Antibody variants against a Cro/CI family regulator

The target was a Cro/CI family transcriptional regulator from Burkholderiales. Its site combined an aromatic helical patch near the N-terminus with a more polar, partly acidic surface toward the C-terminus.

Target sequence: MVLFDFTEWCNLAGMDQLKKFLMAMPVTERRAFAARCGTSYAFLRNVVYGQRTPGEKLCVAIWRESGGVVTRQVLRPNDWQDIWPELAQQTEIA

Starting antibody Fv: VH: QITLKESGPTLVKPTQTLTLTCTFSGFSLSDSYDAVSWIRQPPGKALEWLASITFDDRKLNNPSLKSRLTVTKDTSKNQVVLTMTNMDPVDTATYYCARVTLTYGMFPVLDVWGQGTLVTVSS VL: DIQMTQSPSSLSTSVGDRVTITCRASQGIKRNLAWYQQKPGKAPKLLIYAASTLQSGVASRFSGSGSGTDFTFTISSLQPEDVATYFCQQSFRSSLTFGQGTKLEIK

In silico complex, binder last:
Amino acid sequence: MVLFDFTEWCNLAGMDQLKKFLMAMPVTERRAFAARCGTSYAFLRNVVYGQRTPGEKLCVAIWRESGGVVTRQVLRPNDWQDIWPELAQQTEIA
Amino acid sequence: QITLKESGPTLVKPTQTLTLTCTFSGFSLSDSYDAVSWIRQPPGKALEWLASITFDDRKLNNPSLKSRLTVTKDTSKNQVVLTMTNMDPVDTATYYCARVTLTYGMFPVLDVWGQGTLVTVSS
Amino acid sequence: DIQMTQSPSSLSTSVGDRVTITCRASQGIKRNLAWYQQKPGKAPKLLIYAASTLQSGVASRFSGSGSGTDFTFTISSLQPEDVATYFCQQSFRSSLTFGQGTKLEIK
Repeated sequence: MVLFDFTEWCNLAGMDQLKKFLMAMPVTERRAFAARCGTSYAFLRNVVYGQRTPGEKLCVAIWRESGGVVTRQVLRPNDWQDIWPELAQQTEIA
Repeated sequence: QITLKESGPTLVKPTQTLTLTCTFSGFSLSDSYDAVSWIRQPPGKALEWLASITFDDRKLNNPSLKSRLTVTKDTSKNQVVLTMTNMDPVDTATYYCARVTLTYGMFPVLDVWGQGTLVTVSS
Repeated sequence: DIQMTQSPSSLSTSVGDRVTITCRASQGIKRNLAWYQQKPGKAPKLLIYAASTLQSGVASRFSGSGSGTDFTFTISSLQPEDVATYFCQQSFRSSLTFGQGTKLEIK
């Protein structure tokens, strides 16, 4: 039996949040969103399904272009503290 | 309002199997991200995590108790069930169920707990 | 497995005093630490997560700090309703580990 841990749970939950964001728009808008992030929609699908990890610059782009809806913490749930330690001190305001 | 409540026997004889049910409201495990955990606390002692079950039906058990524990869920009834075999007087404790959720920043927390149920194991 | 060691195990102090409780992890857990309050006969209540973030509805006299292995929980001015046992808890790896607790009493 494979033991499930909180690291894997956080990854699954984070990728599901990105998936829900993308699926709330038509595919043409998803492609435009990806282009504004400097990537392709094909690459974002690979991220959503756990095949690829978004790099730090892509995480920032997704956060910026989503208007903050998809956070950097959501995209890198297990190491955002190493990349953006200043975020651990912040309280987000909706 | 989110609530959880433990139900089941309060007295169990040694070697018997304990079955506890957590019934919750105000959230559903068919919605994403949440889990339910079972935690126990012997009188006057520290909290001990037993098992968790996630929204997508993955199970995590305390390794020291893994052979004795089974956790299952019925999402349509908003219930999670813990089964613990071969009970012994050292297993006397208050048993809690709690919601595990991901806070802002993706931190797992036990944000809402049931009131707990005392289970006594004695001859 | 990550062990959490709390200090002190018990504490008796006066209303209005500053209370400090520490928690040490056996290995680095970044900021993956929560603090809970458990009043006698009651279930634990989440006070602080991410080492320093107050849970909604929690009084501002409670605070937390630290990262890595050393963490501190503070009550700036003790109130009578703060009589409780306080636990730290980590969720950095595949298990949940609680500190042994600190019993807080009023003189």

Nothing was measured: all structures and effects on binding were computed predictions. H: and L: mark the antibody's heavy and light chains, each numbered sequentially, and unprefixed residues belong to the target. Each variant was made from, and compared with, the best design so far, called the working design.

1. At a first pass, combining H:Tyr33 to Phe, H:Thr101 to Lys and L:Lys30 to Ser was predicted to hurt binding badly. H:Tyr33 had hydrogen-bonded to Trp9 and Asp16, H:Thr101 had grazed Trp9, and L:Lys30 had formed a salt bridge with Asp82. The variant could not be placed reliably, and this comparison could not apportion the loss. The starting design was kept.

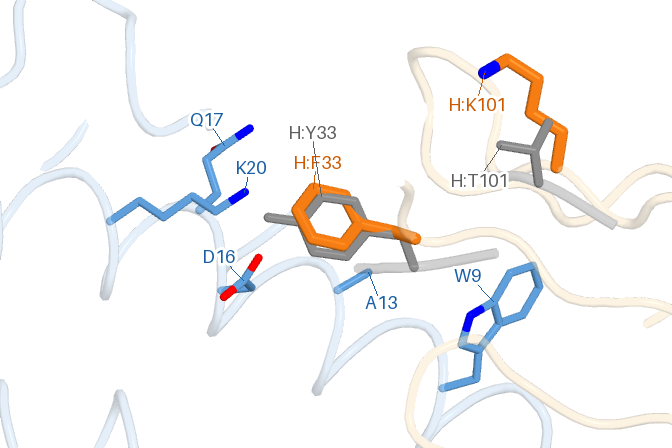
H:Tyr33 to Phe and H:Thr101 to Lys, with old side chains gray, new ones orange, and target residues including Trp9, Ala13 and Asp16 blue. The close-ups each come from a single predicted structure, whose polar contacts are dashed; the text counts only contacts that most of the models share.

2. Introduced alone, H:Tyr33 to Phe had little predicted effect on binding and was not retained. Removing the hydroxyl cost this CDR-H1 residue its hydrogen bond to Asp16, but it kept its backbone bond to Trp9 and lay against Leu12, Ala13 and Asp16. The hydroxyl appeared dispensable, which shifted suspicion to the other mutations in variant 1.

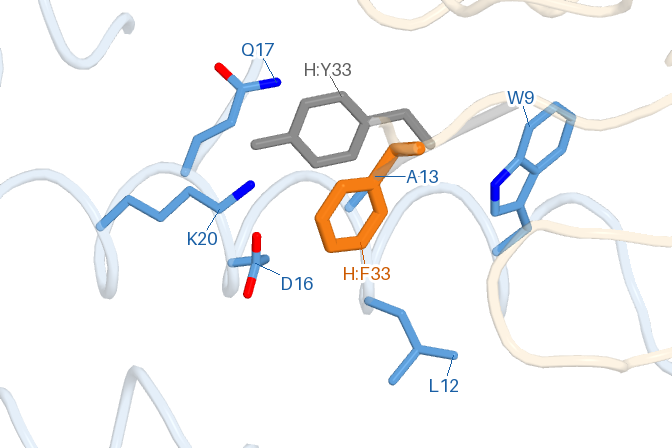
H:Tyr33 to Phe, with Trp9, Leu12, Ala13 and Asp16.

3. The variant L:Lys30 to Glu, assessed against the target, showed a large loss in predicted affinity and was dropped. This CDR-L1 lysine had rested on Gln81 and paired with Asp82; with glutamate, no dependable binding geometry emerged. Charge repulsion may have contributed, but loss of the salt bridge would also fit the serine in variant 1.

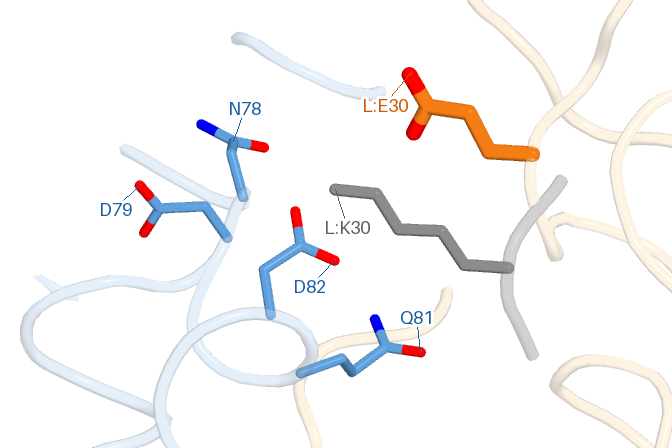
L:Lys30 to Glu, with Asn78, Asp79, Gln81 and Asp82.

4. With H:Thr101 to Phe, H:Tyr104 to Gln and H:Met106 to Leu, the antibody was expected to bind less avidly, so the working design stood. Within CDR-H3, H:Tyr104 had contacted Glu92, while H:Met106 had nestled among Cys10, Ala13, Val74 and Pro77. Branched leucine might have fitted less well than flexible methionine, but the new placement was uncertain and no mutation was isolated.

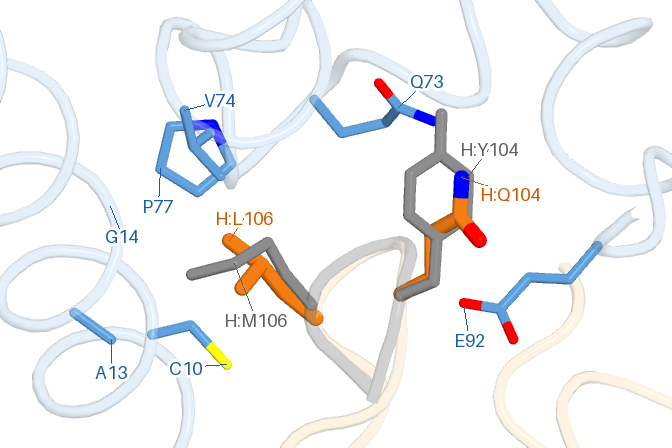
H:Met106 to Leu and H:Tyr104 to Gln, with Cys10, Val74, Pro77 and Glu92.

5. On a quick reading of the prediction, H:Pro108 to Arg seemed to help binding, and it entered the working design. Arginine preserved proline's contacts with Phe6, Trp9 and Cys10 and added a hydrogen bond to the Phe6 backbone. Its aliphatic stem and polar tip plausibly let it do both jobs. Meanwhile, H:Ser32 took over the hydrogen bonds from H:Tyr33 to Trp9 and Asp16.

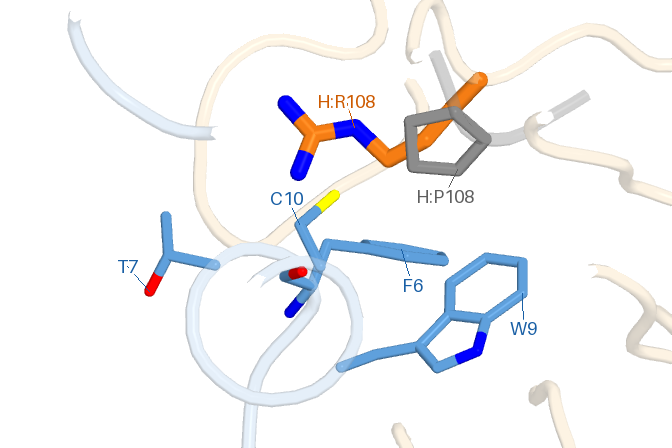
H:Pro108 to Arg, with Phe6, Thr7, Trp9 and Cys10.

6. When introduced into this binder, H:Asp34 to Asn greatly improved predicted binding and was carried forward. Either side chain only brushed Trp9, so direct contacts did not explain the gain. Elsewhere, H:Tyr104 reached Thr71 and H:Gly105 gained backbone hydrogen bonds to Trp80 and Glu92, while the H:Arg108 bond to Phe6 and light-chain bonds to Gln81 disappeared. Removing a charge in CDR-H1 may have let CDR-H3 settle differently.

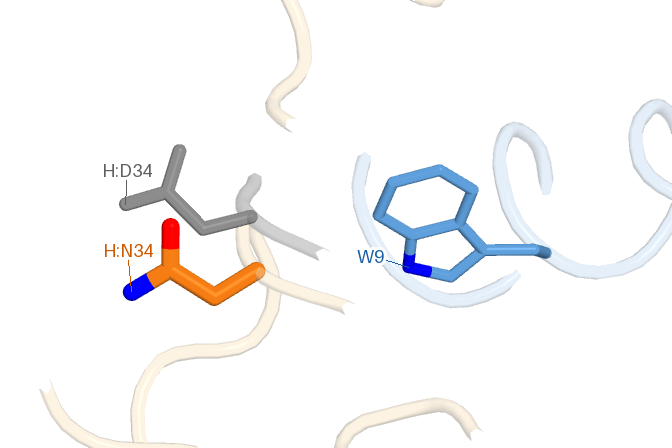
H:Asp34 to Asn, with Trp9.

7. The variant H:Met106 to Arg showed a steep fall in computed affinity and was discarded. Methionine had occupied a largely nonpolar niche formed by Cys10, Gln73, Val74 and Pro77. Arginine gave no trustworthy model of the complex; a likely reason was the cost of burying a longer, charged side chain there.

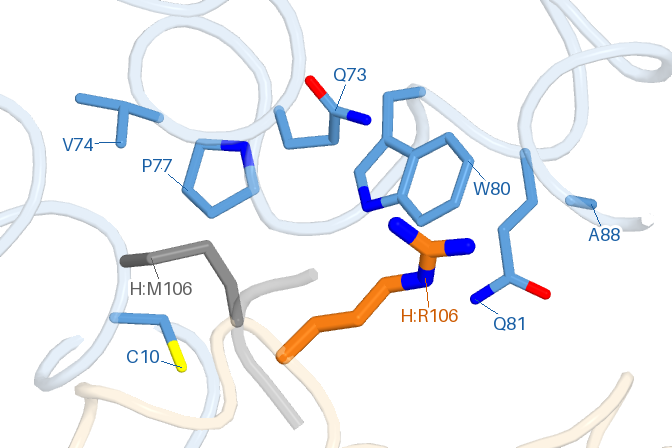
H:Met106 to Arg, laid onto the earlier design's pose, with Cys10, Gln73, Val74 and Pro77.

8. With L:Tyr49 to Phe, the antibody was expected to bind much as before, and tyrosine stayed. This framework residue had leaned on Glu92, whereas phenylalanine made no persistent contact. That interaction therefore seemed to contribute little.

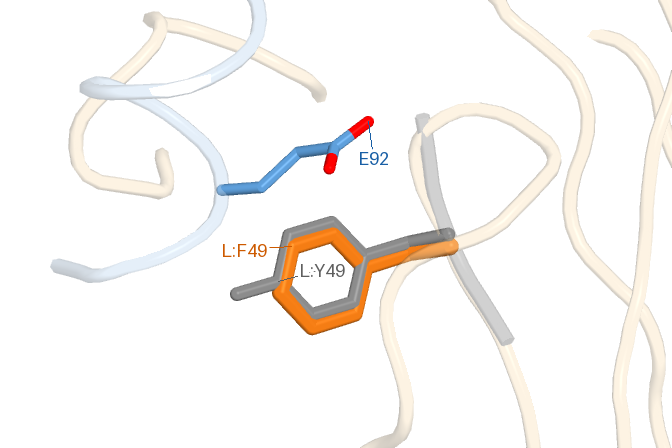
L:Tyr49 to Phe, with Glu92.

9. A first look at H:Leu102 to Phe predicted severe harm to binding, and leucine was kept. The ring retained leucine's contacts with Trp9 and Cys10 and added Ala13. Although other contacts also appeared, H:Tyr104 left Thr71 and H:Gly105 lost its bonds to Trp80 and Glu92, the very interactions gained in variant 6. Extra bulk probably displaced CDR-H3.

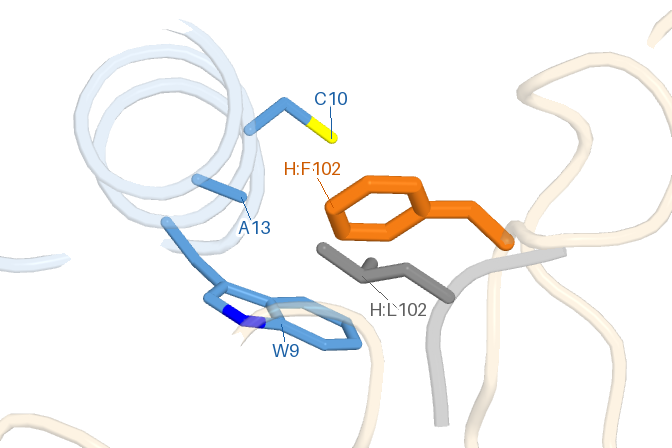
H:Leu102 to Phe, with Trp9, Cys10 and Ala13.

10. Introduced together, H:Lys59 to Glu, H:Val100 to Leu and H:Gly105 to Ser improved predicted binding, and all joined the working design. Leucine reached Phe6 as well as Trp9. Serine kept glycine's backbone bonds, rested against Trp80 and added hydrogen bonds to Gln73 and Glu92, while neighbouring H:Tyr104 gained Ile93. H:Glu59 lost lysine's faint contact with Phe4. Better nonpolar packing and the new hydroxyl were both plausible causes, but neither was tested alone.

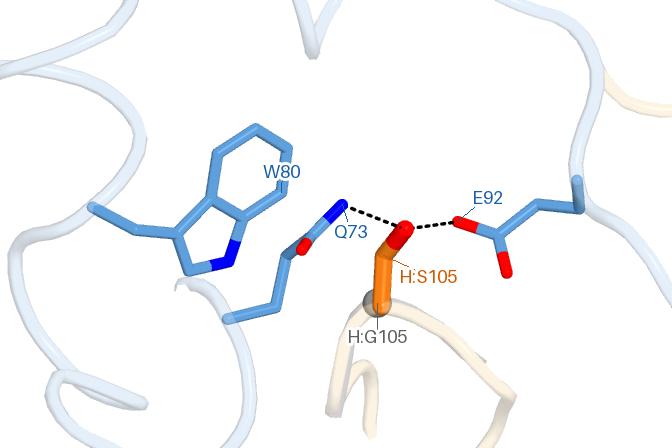
H:Gly105 to Ser, with Gln73, Trp80 and Glu92.

11. The variant H:Glu59 to Asp showed essentially no change in computed affinity and was not adopted. Glutamate in this CDR-H2 position had no stable contact, and the shorter acid merely skimmed Phe4. New contacts of H:Asp56 with Leu12 and L:Ser94 with Asp5 brought no evident benefit.

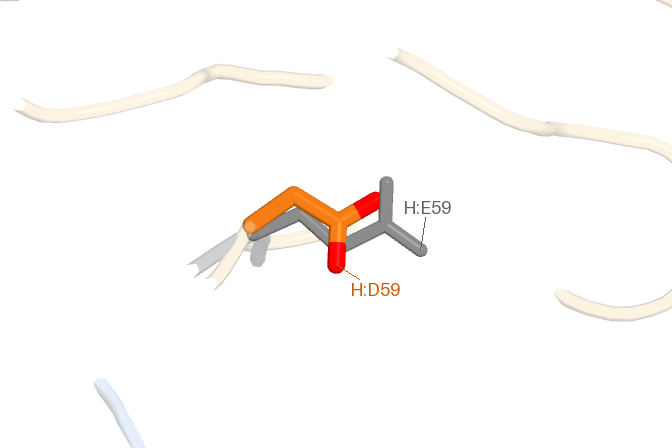
H:Glu59 to Asp, with no target residue near enough to be drawn.

12. With H:Glu59 to Phe, the antibody was expected to bind about as avidly, so glutamate remained. Unlike the acid, phenylalanine lay against Met1 and Val2 and made a backbone-to-backbone hydrogen bond with Leu3. Chain ends are often mobile, which may explain why these contacts counted for little.

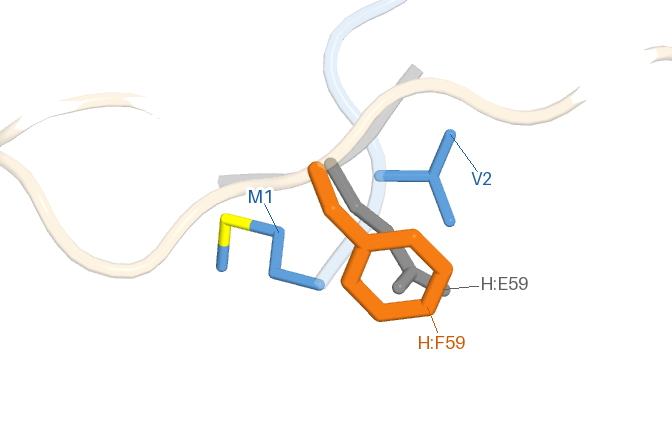
H:Glu59 to Phe, with Met1 and Val2.

13. At a quick pass, H:Asp56 to Met seemed neutral for predicted binding and was left out. Methionine turned glancing contacts with Phe4 and Leu12 into fuller packing. This suited those nonpolar residues chemically, and the contacts did not explain the absence of a gain.

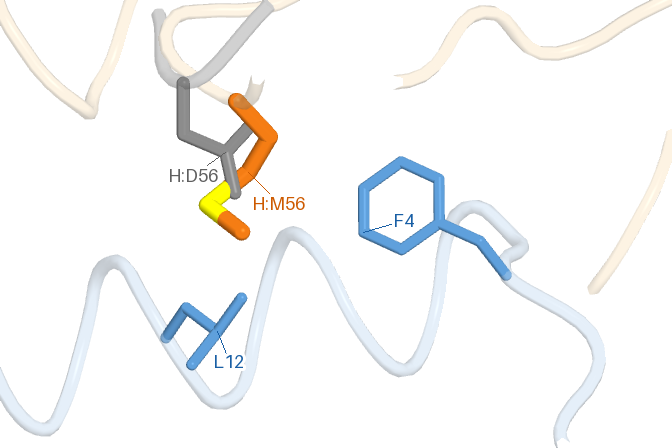
H:Asp56 to Met, with Phe4 and Leu12.

14. When introduced together, H:Tyr33 to His, H:Arg108 to Val and L:Arg31 to Leu impaired predicted binding and were set aside. Histidine kept Ala13 but lost Gln17, and valine kept Phe6 and Trp9 but lost Cys10, although leucine engaged Gln81 more closely. Hydrogen bonds to Glu92 from H:Thr103 and the H:Ser105 backbone also vanished. Smaller side chains may have loosened the interface, but no single mutation could be blamed.

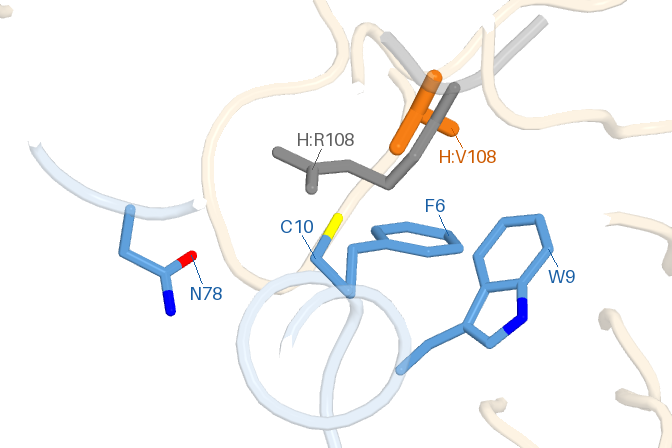
H:Arg108 to Val, with Phe6, Trp9, Cys10 and Asn78.

15. The variant combining H:Ala35 to Gly, H:Met106 to Gly and H:Arg108 to Ile showed a large loss in predicted affinity and was rejected. Isoleucine retained arginine's packing partners, but the glycines gave up most contact with Trp9 and the methionine's niche, and H:Tyr104 left Thr71 and Ile93. Empty space and added flexibility were likely costs, though the mutations were not separated.

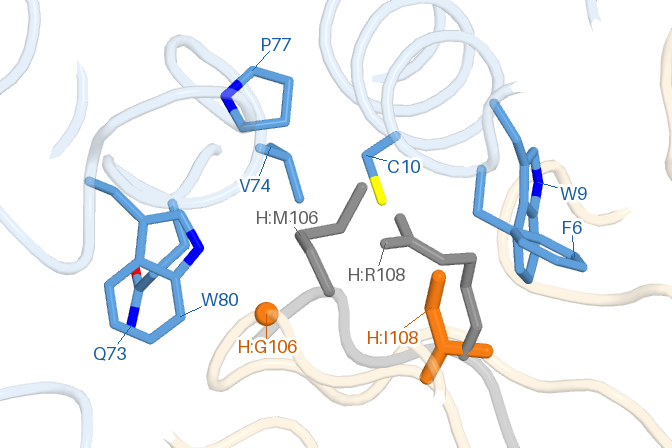
H:Arg108 to Ile and H:Met106 to Gly, with Phe6, Trp9, Cys10, Val74 and Pro77.

Variant 10 was the best overall, with a confidently modelled interface and far better predicted binding than the start. It carried H:Asp34 to Asn, H:Lys59 to Glu, H:Val100 to Leu, H:Gly105 to Ser and H:Pro108 to Arg.

Final sequence: VH: QITLKESGPTLVKPTQTLTLTCTFSGFSLSDSYNAVSWIRQPPGKALEWLASITFDDRELNNPSLKSRLTVTKDTSKNQVVLTMTNMDPVDTATYYCARLTLTYSMFRVLDVWGQGTLVTVSS VL: DIQMTQSPSSLSTSVGDRVTITCRASQGIKRNLAWYQQKPGKAPKLLIYAASTLQSGVASRFSGSGSGTDFTFTISSLQPEDVATYFCQQSFRSSLTFGQGTKLEIK

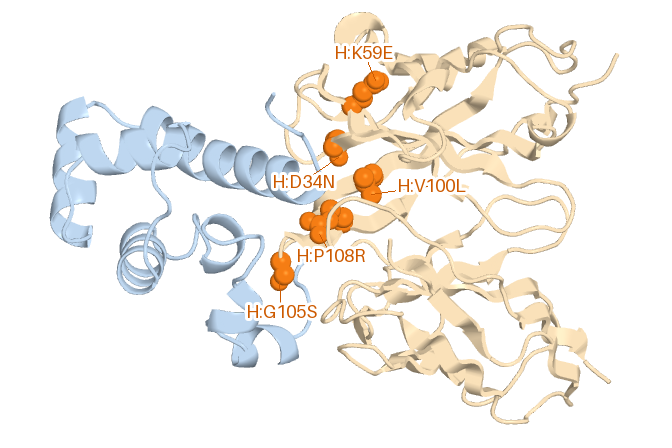
The whole final complex, with the target pale blue, the antibody pale orange and side chains differing from the start as orange spheres.

For this target, the predictions favored an interface carried largely by CDR-H3. Phe6, Trp9 and Cys10 were best covered by aliphatic H:Leu100 and H:Leu102 with long-chained H:Arg108, while flexible, nonpolar H:Met106 bridged Cys10, Val74 and Pro77. The polar surface suited small hydrogen-bonding residues, H:Thr103 and H:Ser105 near Glu92, and a positive charge at L:Lys30 opposite Asp82. Support for H:Leu100 and H:Ser105 came only from a combined variant, whereas neutral H:Asn34 was strongly favored on its own.

The predictions argued against reversing the charge at L:Lys30, placing a bulky ring at H:Leu102, and charging or, less certainly, truncating H:Met106. Extra contacts from heavy-chain positions 56 and 59 offered little; preserving the fit of CDR-H3 across both surfaces appeared to matter more.